# Substitutions in an antibody Fv against a helix-turn-helix regulator

The target was a helix-turn-helix transcriptional regulator from Pseudomonadota, possibly a single domain of it: MEIREVLALNLRNCRQAQELSQEELAHRAEIDRTYISSLERCVYAASIDVLDRLAHVLGVEAADLLRRPDPGAEPAPTSET

The starting binder was an antibody Fv with these variable domains: VH: QVQLQESGPGLVKPSETLSLTCTVSGFTVSKSVWHWVRQAPGKGLEWLGVIVPGGVTHYNTPFTSRLTISVDTSKNQFSLKLSSVTAADTAVYYCARDSADGLGHWGQGTLVTVSS VL: EIVLTQSPDFQSVTPKEKVTITCRASQSVSKYLHWYQQKPDQSPKLLIKHASELESGIPSRFSGSGSGTDFTLTINSLEAEDAATYYCQQSNKFPFTFGQGTKLEIK

Heavy- and light-chain residues carry the prefixes H: and L:, and residues without a prefix belong to the target. Numbering runs sequentially along each chain and follows no antibody scheme. All structures were computed, and every verdict on binding is a prediction drawn from a modeled interface, with nothing measured.

## The site

The site combined charged and hydrophobic surfaces. On an acidic target loop, Glu30 paired with H:Lys31 and Asp32 with H:Arg97. The following helix presented Thr34 to CDR-H3, Tyr35 to CDR-H1 and CDR-H2, and Arg41 to H:Asp101 and the light chain. In the next loop, Val43 lay against CDR-L3, while Tyr44 was surrounded by side chains from both antibody chains.

Each candidate was built from the best design so far, the incumbent, and compared with it.

## H:A100D

Substituting aspartate for H:Ala100 in CDR-H3 was predicted to be strongly beneficial. The alanine had engaged the target through a backbone hydrogen bond to Thr34. Aspartate kept that bond and added a salt bridge to Arg33 on the helix. The gain probably came from offering the arginine a complementary charge, which a methyl group cannot do. This candidate became the incumbent.

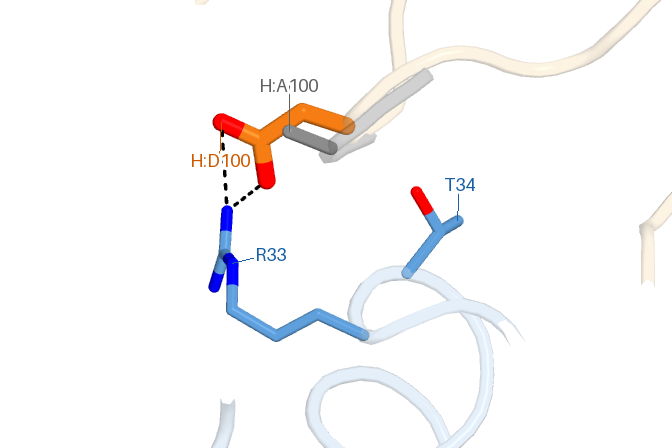
H:A100D is shown with the old side chain in gray, the new one in orange, and target residues Arg33 and Thr34 in blue. In every panel, a dashed line is a polar contact in that particular model; the discussion ignores those that don't recur across predictions.

## H:V52T

The CDR-H2 substitution H:V52T came out far behind in the prediction. Threonine lay against Tyr35 and Tyr44 just as valine had, and H:Ser32 gained packing with Asp32. Valine and threonine have nearly the same shape, but threonine has a hydroxyl in place of a methyl. Burying that polar group against aromatic rings plausibly cost more in lost hydration than it returned. Valine stayed.

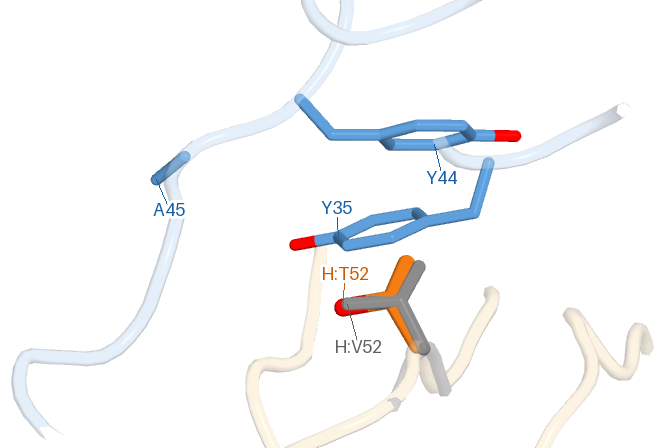
H:V52T is shown beside target Tyr35, Tyr44 and Ala45.

## H:D100G

H:D100G was predicted to be strongly deleterious. The backbone hydrogen bond to Thr34 survived, since it needed no side chain, but the salt bridge to Arg33 disappeared. A new contact between H:Pro53 and Ile31 did not compensate. Together with the alanine comparison, this pointed to the carboxylate as the valuable feature of H:Asp100, which was retained.

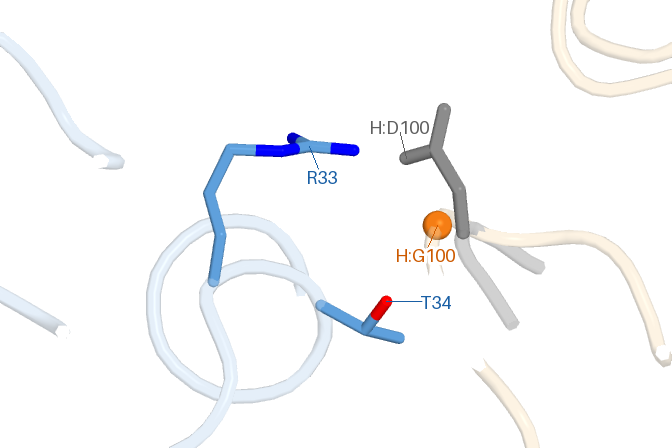
H:D100G appears with Arg33 and Thr34 of the target.

## H:S32E

With H:S32E in CDR-H1, the candidate fell far behind the incumbent in the prediction. Serine had formed a hydrogen bond to target Asp32. The glutamate variant could not be placed reliably on the target, so its contacts were unknown. A longer, negatively charged side chain beside an aspartate would be expected to bring both crowding and repulsion.

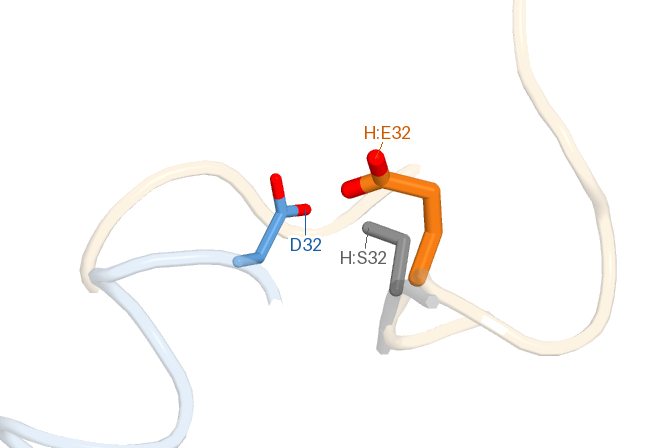
H:S32E is laid onto the earlier design's pose, next to target Asp32.

## H:G54Y

The prediction put H:G54Y, in CDR-H2, far behind. Glycine had only grazed Ser47 and Val50, whereas tyrosine rested against Asp49 and Val50. The added contact did not explain the loss. Glycine can adopt backbone angles that strain other residues, and the loop may have needed that freedom, or simply a very small residue here.

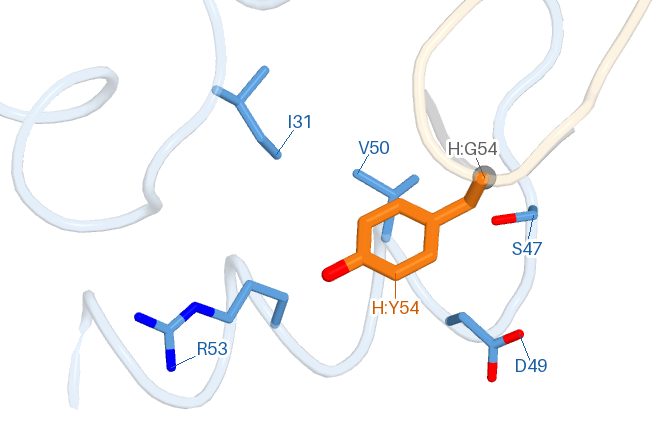
H:G54Y is shown among target residues including Ser47, Asp49 and Val50.

## H:D100Y

H:D100Y carried a large predicted penalty. It removed the carboxylate that had paired with Arg33, and no dependable pose emerged to show whether the backbone bond to Thr34 remained. Aromatic rings can stack against arginine, but here tyrosine, like alanine and glycine, seemed a poor replacement for a negative charge.

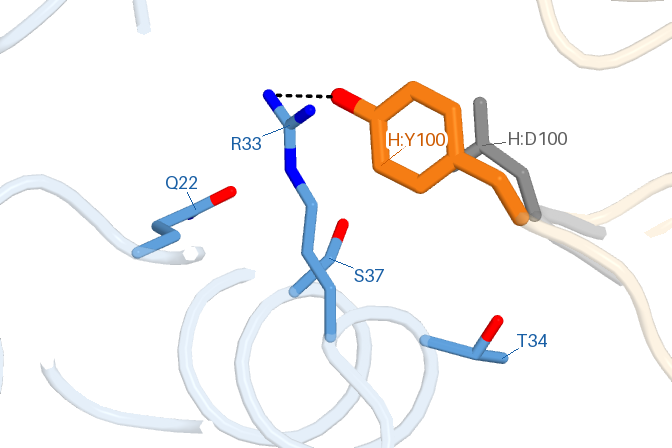
H:D100Y is drawn with target Gln22, Arg33, Thr34 and Ser37.

## H:P53I

Isoleucine in place of H:Pro53 was predicted to be highly deleterious. The proline had rested on Tyr35, while the variant's placement was too uncertain to interpret. Both residues are nonpolar, but proline also restricts the backbone, so its removal may have disturbed the shape of CDR-H2. The incumbent stood.

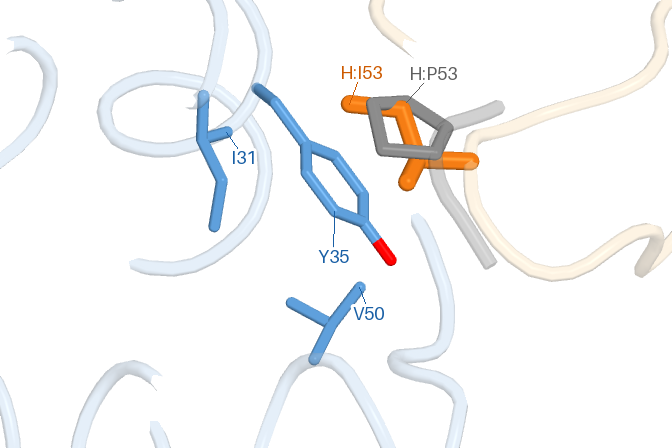
H:P53I appears alongside target Ile31, Tyr35 and Val50.

## L:Y32E

In CDR-L1, L:Y32E came out far behind in the prediction. Tyrosine had packed against Arg41, and glutamate exchanged that packing for a salt bridge. Elsewhere, H:Asp100 lost its backbone hydrogen bond to Thr34. Because Arg41 already had an acidic partner in H:Asp101, another may have offered less than the ring did. A new salt bridge has to be weighed against what it displaces.

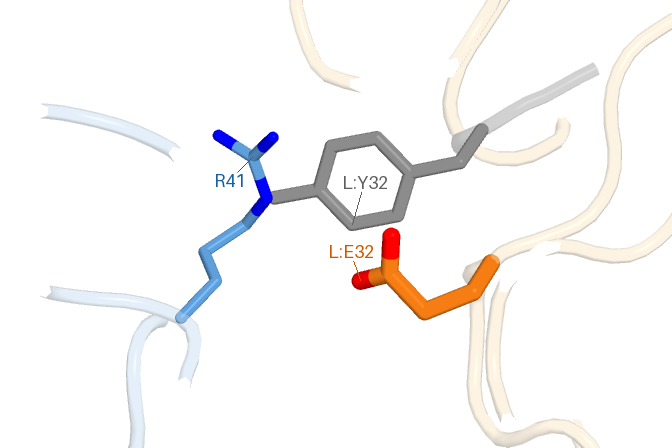
L:Y32E is shown next to target Arg41.

## H:K31Y

The CDR-H1 candidate H:K31Y was predicted to be strongly deleterious. Tyrosine preserved the packing against Glu30 and the main-chain hydrogen bond with Asp32, but the salt bridge to Glu30 became an ordinary hydrogen bond. Bonds to Thr34 gained by H:Asp98 and the H:Asp101 backbone did not rescue it. The likely lesson was that this acidic loop favored a positively charged partner.

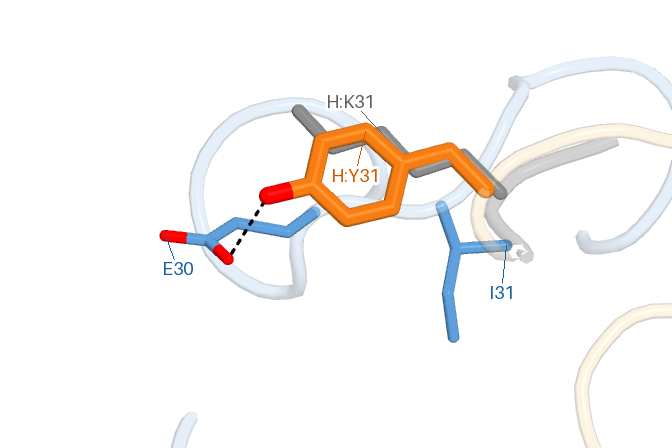
H:K31Y is drawn with Glu30 and Ile31 of the target.

## H:D98Q

H:D98Q, in CDR-H3, came out ahead in the prediction. In the incumbent, the aspartate packed against Thr34 but lacked the hydrogen bond to Tyr44 seen in the starting model. Glutamine packed against both residues and hydrogen-bonded to Tyr44, while H:Ser32 gained packing with Asp32. Its extra length probably helped it reach the tyrosine, and a neutral amide is generally easier to bury than a carboxylate. The new incumbent carried H:D98Q + H:A100D.

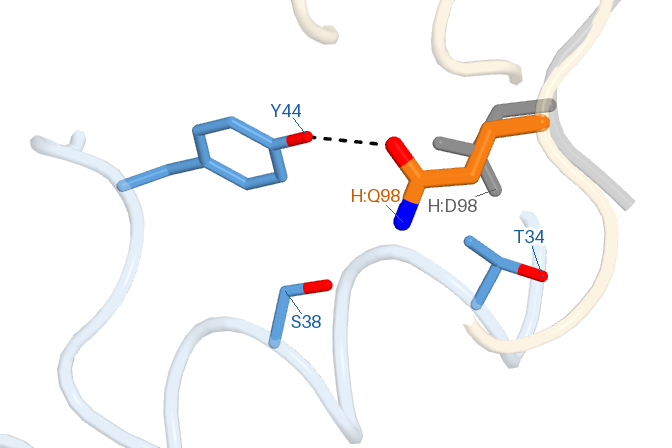
H:D98Q is shown with target Thr34, Ser38 and Tyr44.

## H:G54S

A large loss was predicted for H:G54S. Glycine had made only glancing contact with Ser47 and Val50, and the serine variant gave no trustworthy pose. Since small serine and bulky tyrosine both fared badly, a backbone requirement for glycine seemed plausible, although the contacts could not establish it.

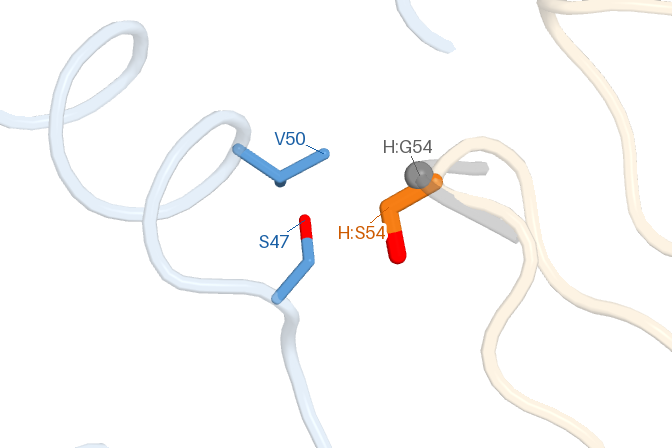
H:G54S is superimposed on the earlier design's pose, near target Ser47 and Val50.

## L:F94L

The CDR-L3 substitution L:F94L was predicted to be beneficial. Leucine packed against Val43 and Tyr44, the same partners as phenylalanine, so the contacts alone did not account for the gain. A smaller, branched side chain may have fitted this hydrophobic patch more comfortably than a flat ring. It was carried forward, making the incumbent H:D98Q + H:A100D + L:F94L.

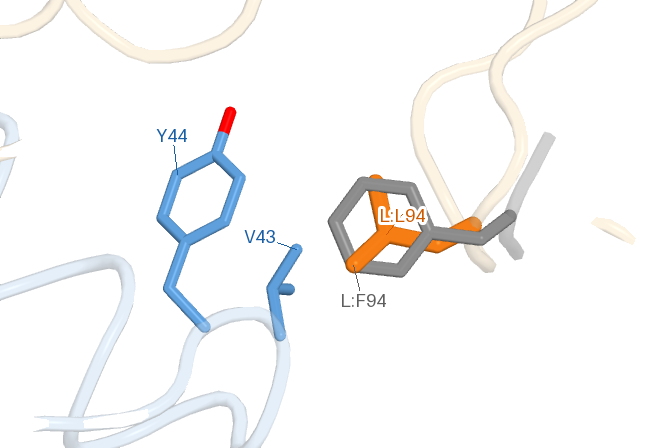
L:F94L appears beside target Val43 and Tyr44.

## H:V33W

H:V33W, in CDR-H1, finished far behind in the prediction. Valine had nestled against Tyr35 and Tyr44 at the center of the interface. With tryptophan, the complex could not be modeled with confidence. The indole was probably too large for a space that suited valine, despite being hydrophobic too.

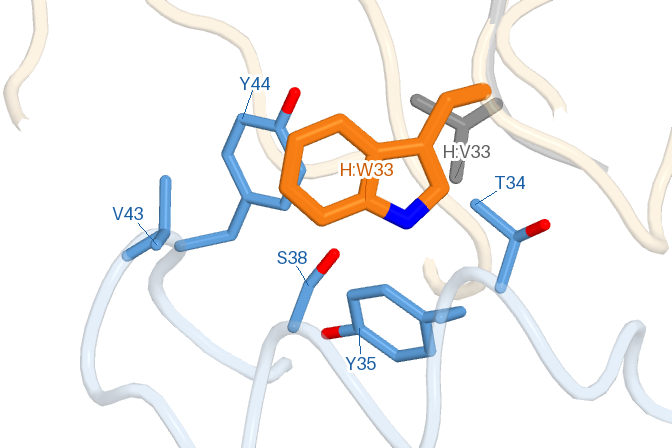
H:V33W is laid onto the earlier design's pose, among target residues including Tyr35, Ser38 and Tyr44.

## H:P53F

Replacing H:Pro53 with phenylalanine was predicted to be strongly deleterious. In this incumbent, proline touched Ile31 and Tyr35, whereas phenylalanine touched Asp32 and Tyr35. H:Lys31 lost its packing and salt bridge with Glu30, along with its main-chain bond to Asp32. In exchange, H:Asp100 packed against Thr34, and L:Tyr32 hydrogen-bonded to Arg41 and Glu80. The larger ring appeared to shift the interface at the expense of the neighboring CDR's hold on the acidic loop.

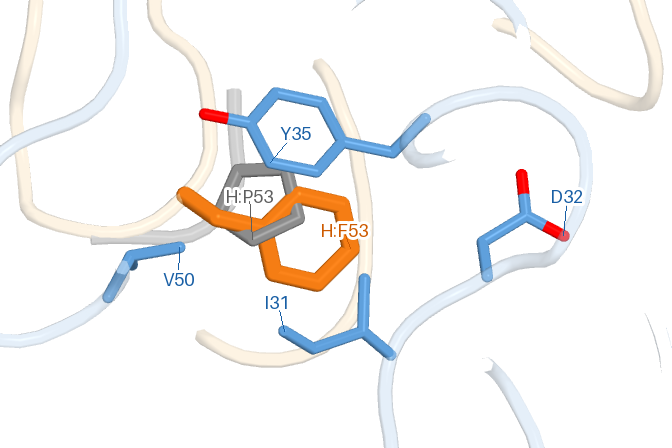
H:P53F is shown with target Ile31, Asp32, Tyr35 and Val50.

## H:H58T

H:H58T, in CDR-H2, was predicted to be neutral. Histidine had packed against Tyr44 and Ala45 and hydrogen-bonded to the Ala45 backbone. Threonine made no consistent target contact, and H:Val56 also lost touch with Ala45. Those interactions apparently contributed little on balance, a reminder that a visible contact need not be an important one. With no gain, the incumbent kept histidine.

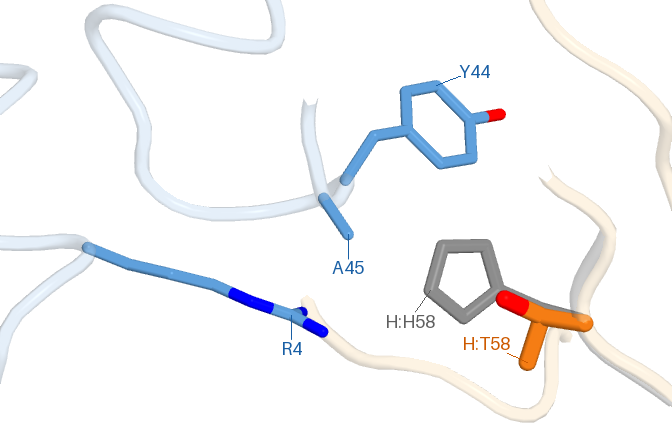
H:H58T is drawn with target Arg4, Tyr44 and Ala45.

## H:P53I in the H:D98Q + H:A100D + L:F94L background

Made in this incumbent, H:P53I again came out far behind in the prediction. This time the contacts could be read: isoleucine touched Ile31 and Tyr35 as proline did, but H:Lys31 no longer packed against Glu30. Isoleucine and phenylalanine thus both disturbed the same neighbor, suggesting that proline's compact, rigid ring helped the adjacent loops sit together on the target.

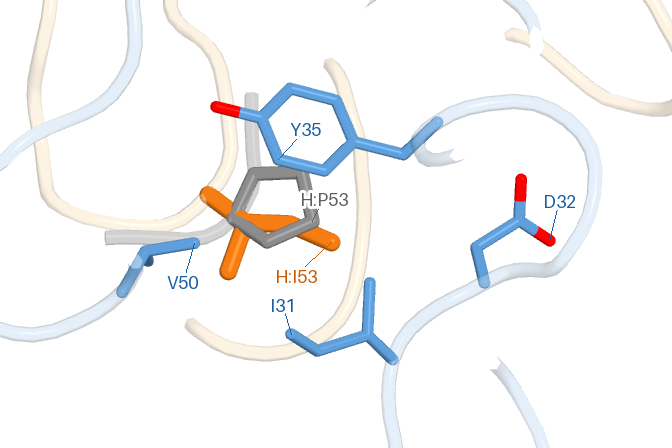
H:P53I appears with target Ile31, Asp32, Tyr35 and Val50.

## L:Y32W

The prediction placed L:Y32W about level with the incumbent. Tryptophan packed against Arg41 as tyrosine had, and H:Gln98 gained a hydrogen bond to Ser38. Set beside the glutamate result, this suggested that an aromatic face against the arginine mattered more than the particular ring. Tyrosine was retained.

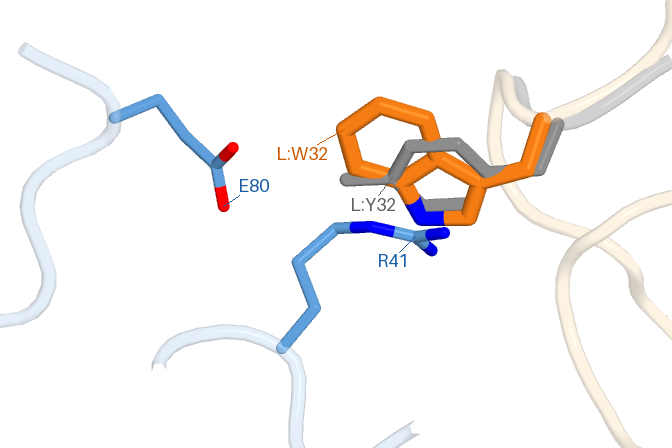
L:Y32W is shown with Arg41 and Glu80 of the target.

## L:S91G

In CDR-L3, L:S91G made essentially no predicted difference. Serine and glycine both hydrogen-bonded to Arg41 through the backbone, which probably explained why the side chain was dispensable. The incumbent remained unchanged.

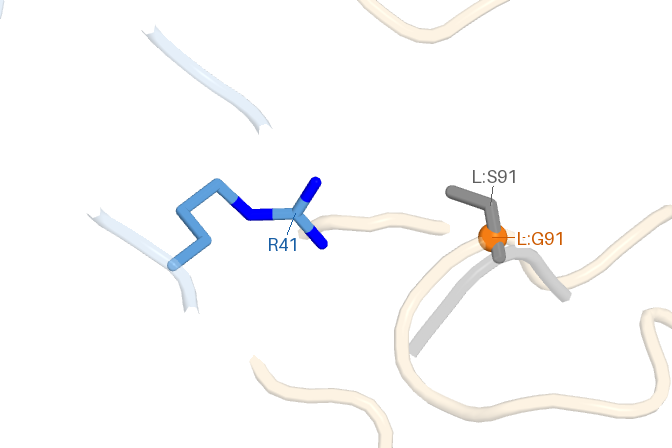
L:S91G is drawn beside target Arg41.

## The final design

The best design of the series was H:D98Q + H:A100D + L:F94L. It came out far ahead of the start in the prediction, and its interface was modeled with confidence.

Its sequence was: VH: QVQLQESGPGLVKPSETLSLTCTVSGFTVSKSVWHWVRQAPGKGLEWLGVIVPGGVTHYNTPFTSRLTISVDTSKNQFSLKLSSVTAADTAVYYCARQSDDGLGHWGQGTLVTVSS VL: EIVLTQSPDFQSVTPKEKVTITCRASQSVSKYLHWYQQKPDQSPKLLIKHASELESGIPSRFSGSGSGTDFTLTINSLEAEDAATYYCQQSNKLPFTFGQGTKLEIK

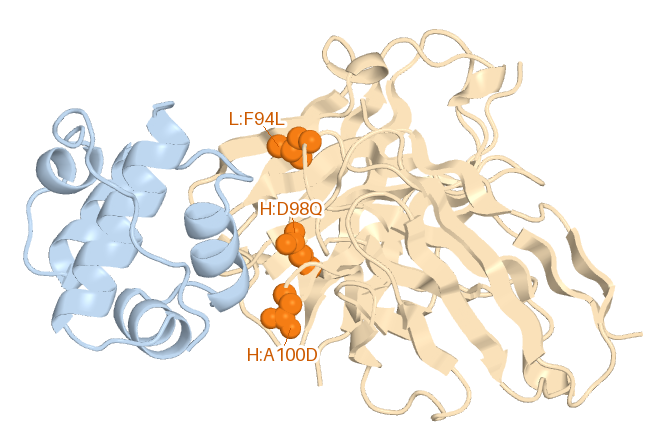
The whole final complex is shown with the target in pale blue, the binder in pale orange, and side chains that differ from the start as orange spheres.

## What this target wants from a binder

The predictions favored complementary charges around the site: aspartate at H:100 for Arg33, which gave the largest step forward, and lysine at H:31 for Glu30. The salt bridges from H:Arg97 to Asp32 and H:Asp101 to Arg41 were also present in the final model, though neither position was varied.

Around Tyr35, Val43 and Tyr44, they favored modestly sized hydrophobic side chains, with valine at H:33 and H:52 and leucine at L:94, supported by a glutamine at H:98 that hydrogen-bonded to Tyr44. Arg41 was best met by an aromatic ring at L:32, either tyrosine or tryptophan. CDR-H2 did best with H:Pro53 and H:Gly54, probably for reasons of loop shape, while H:58 tolerated threonine and L:91 tolerated glycine.

The predictions argued against removing the charges at H:31 and H:100, placing glutamate at H:32 or L:32, putting a hydroxyl at H:52, and adding bulk at H:33, H:53 or H:54.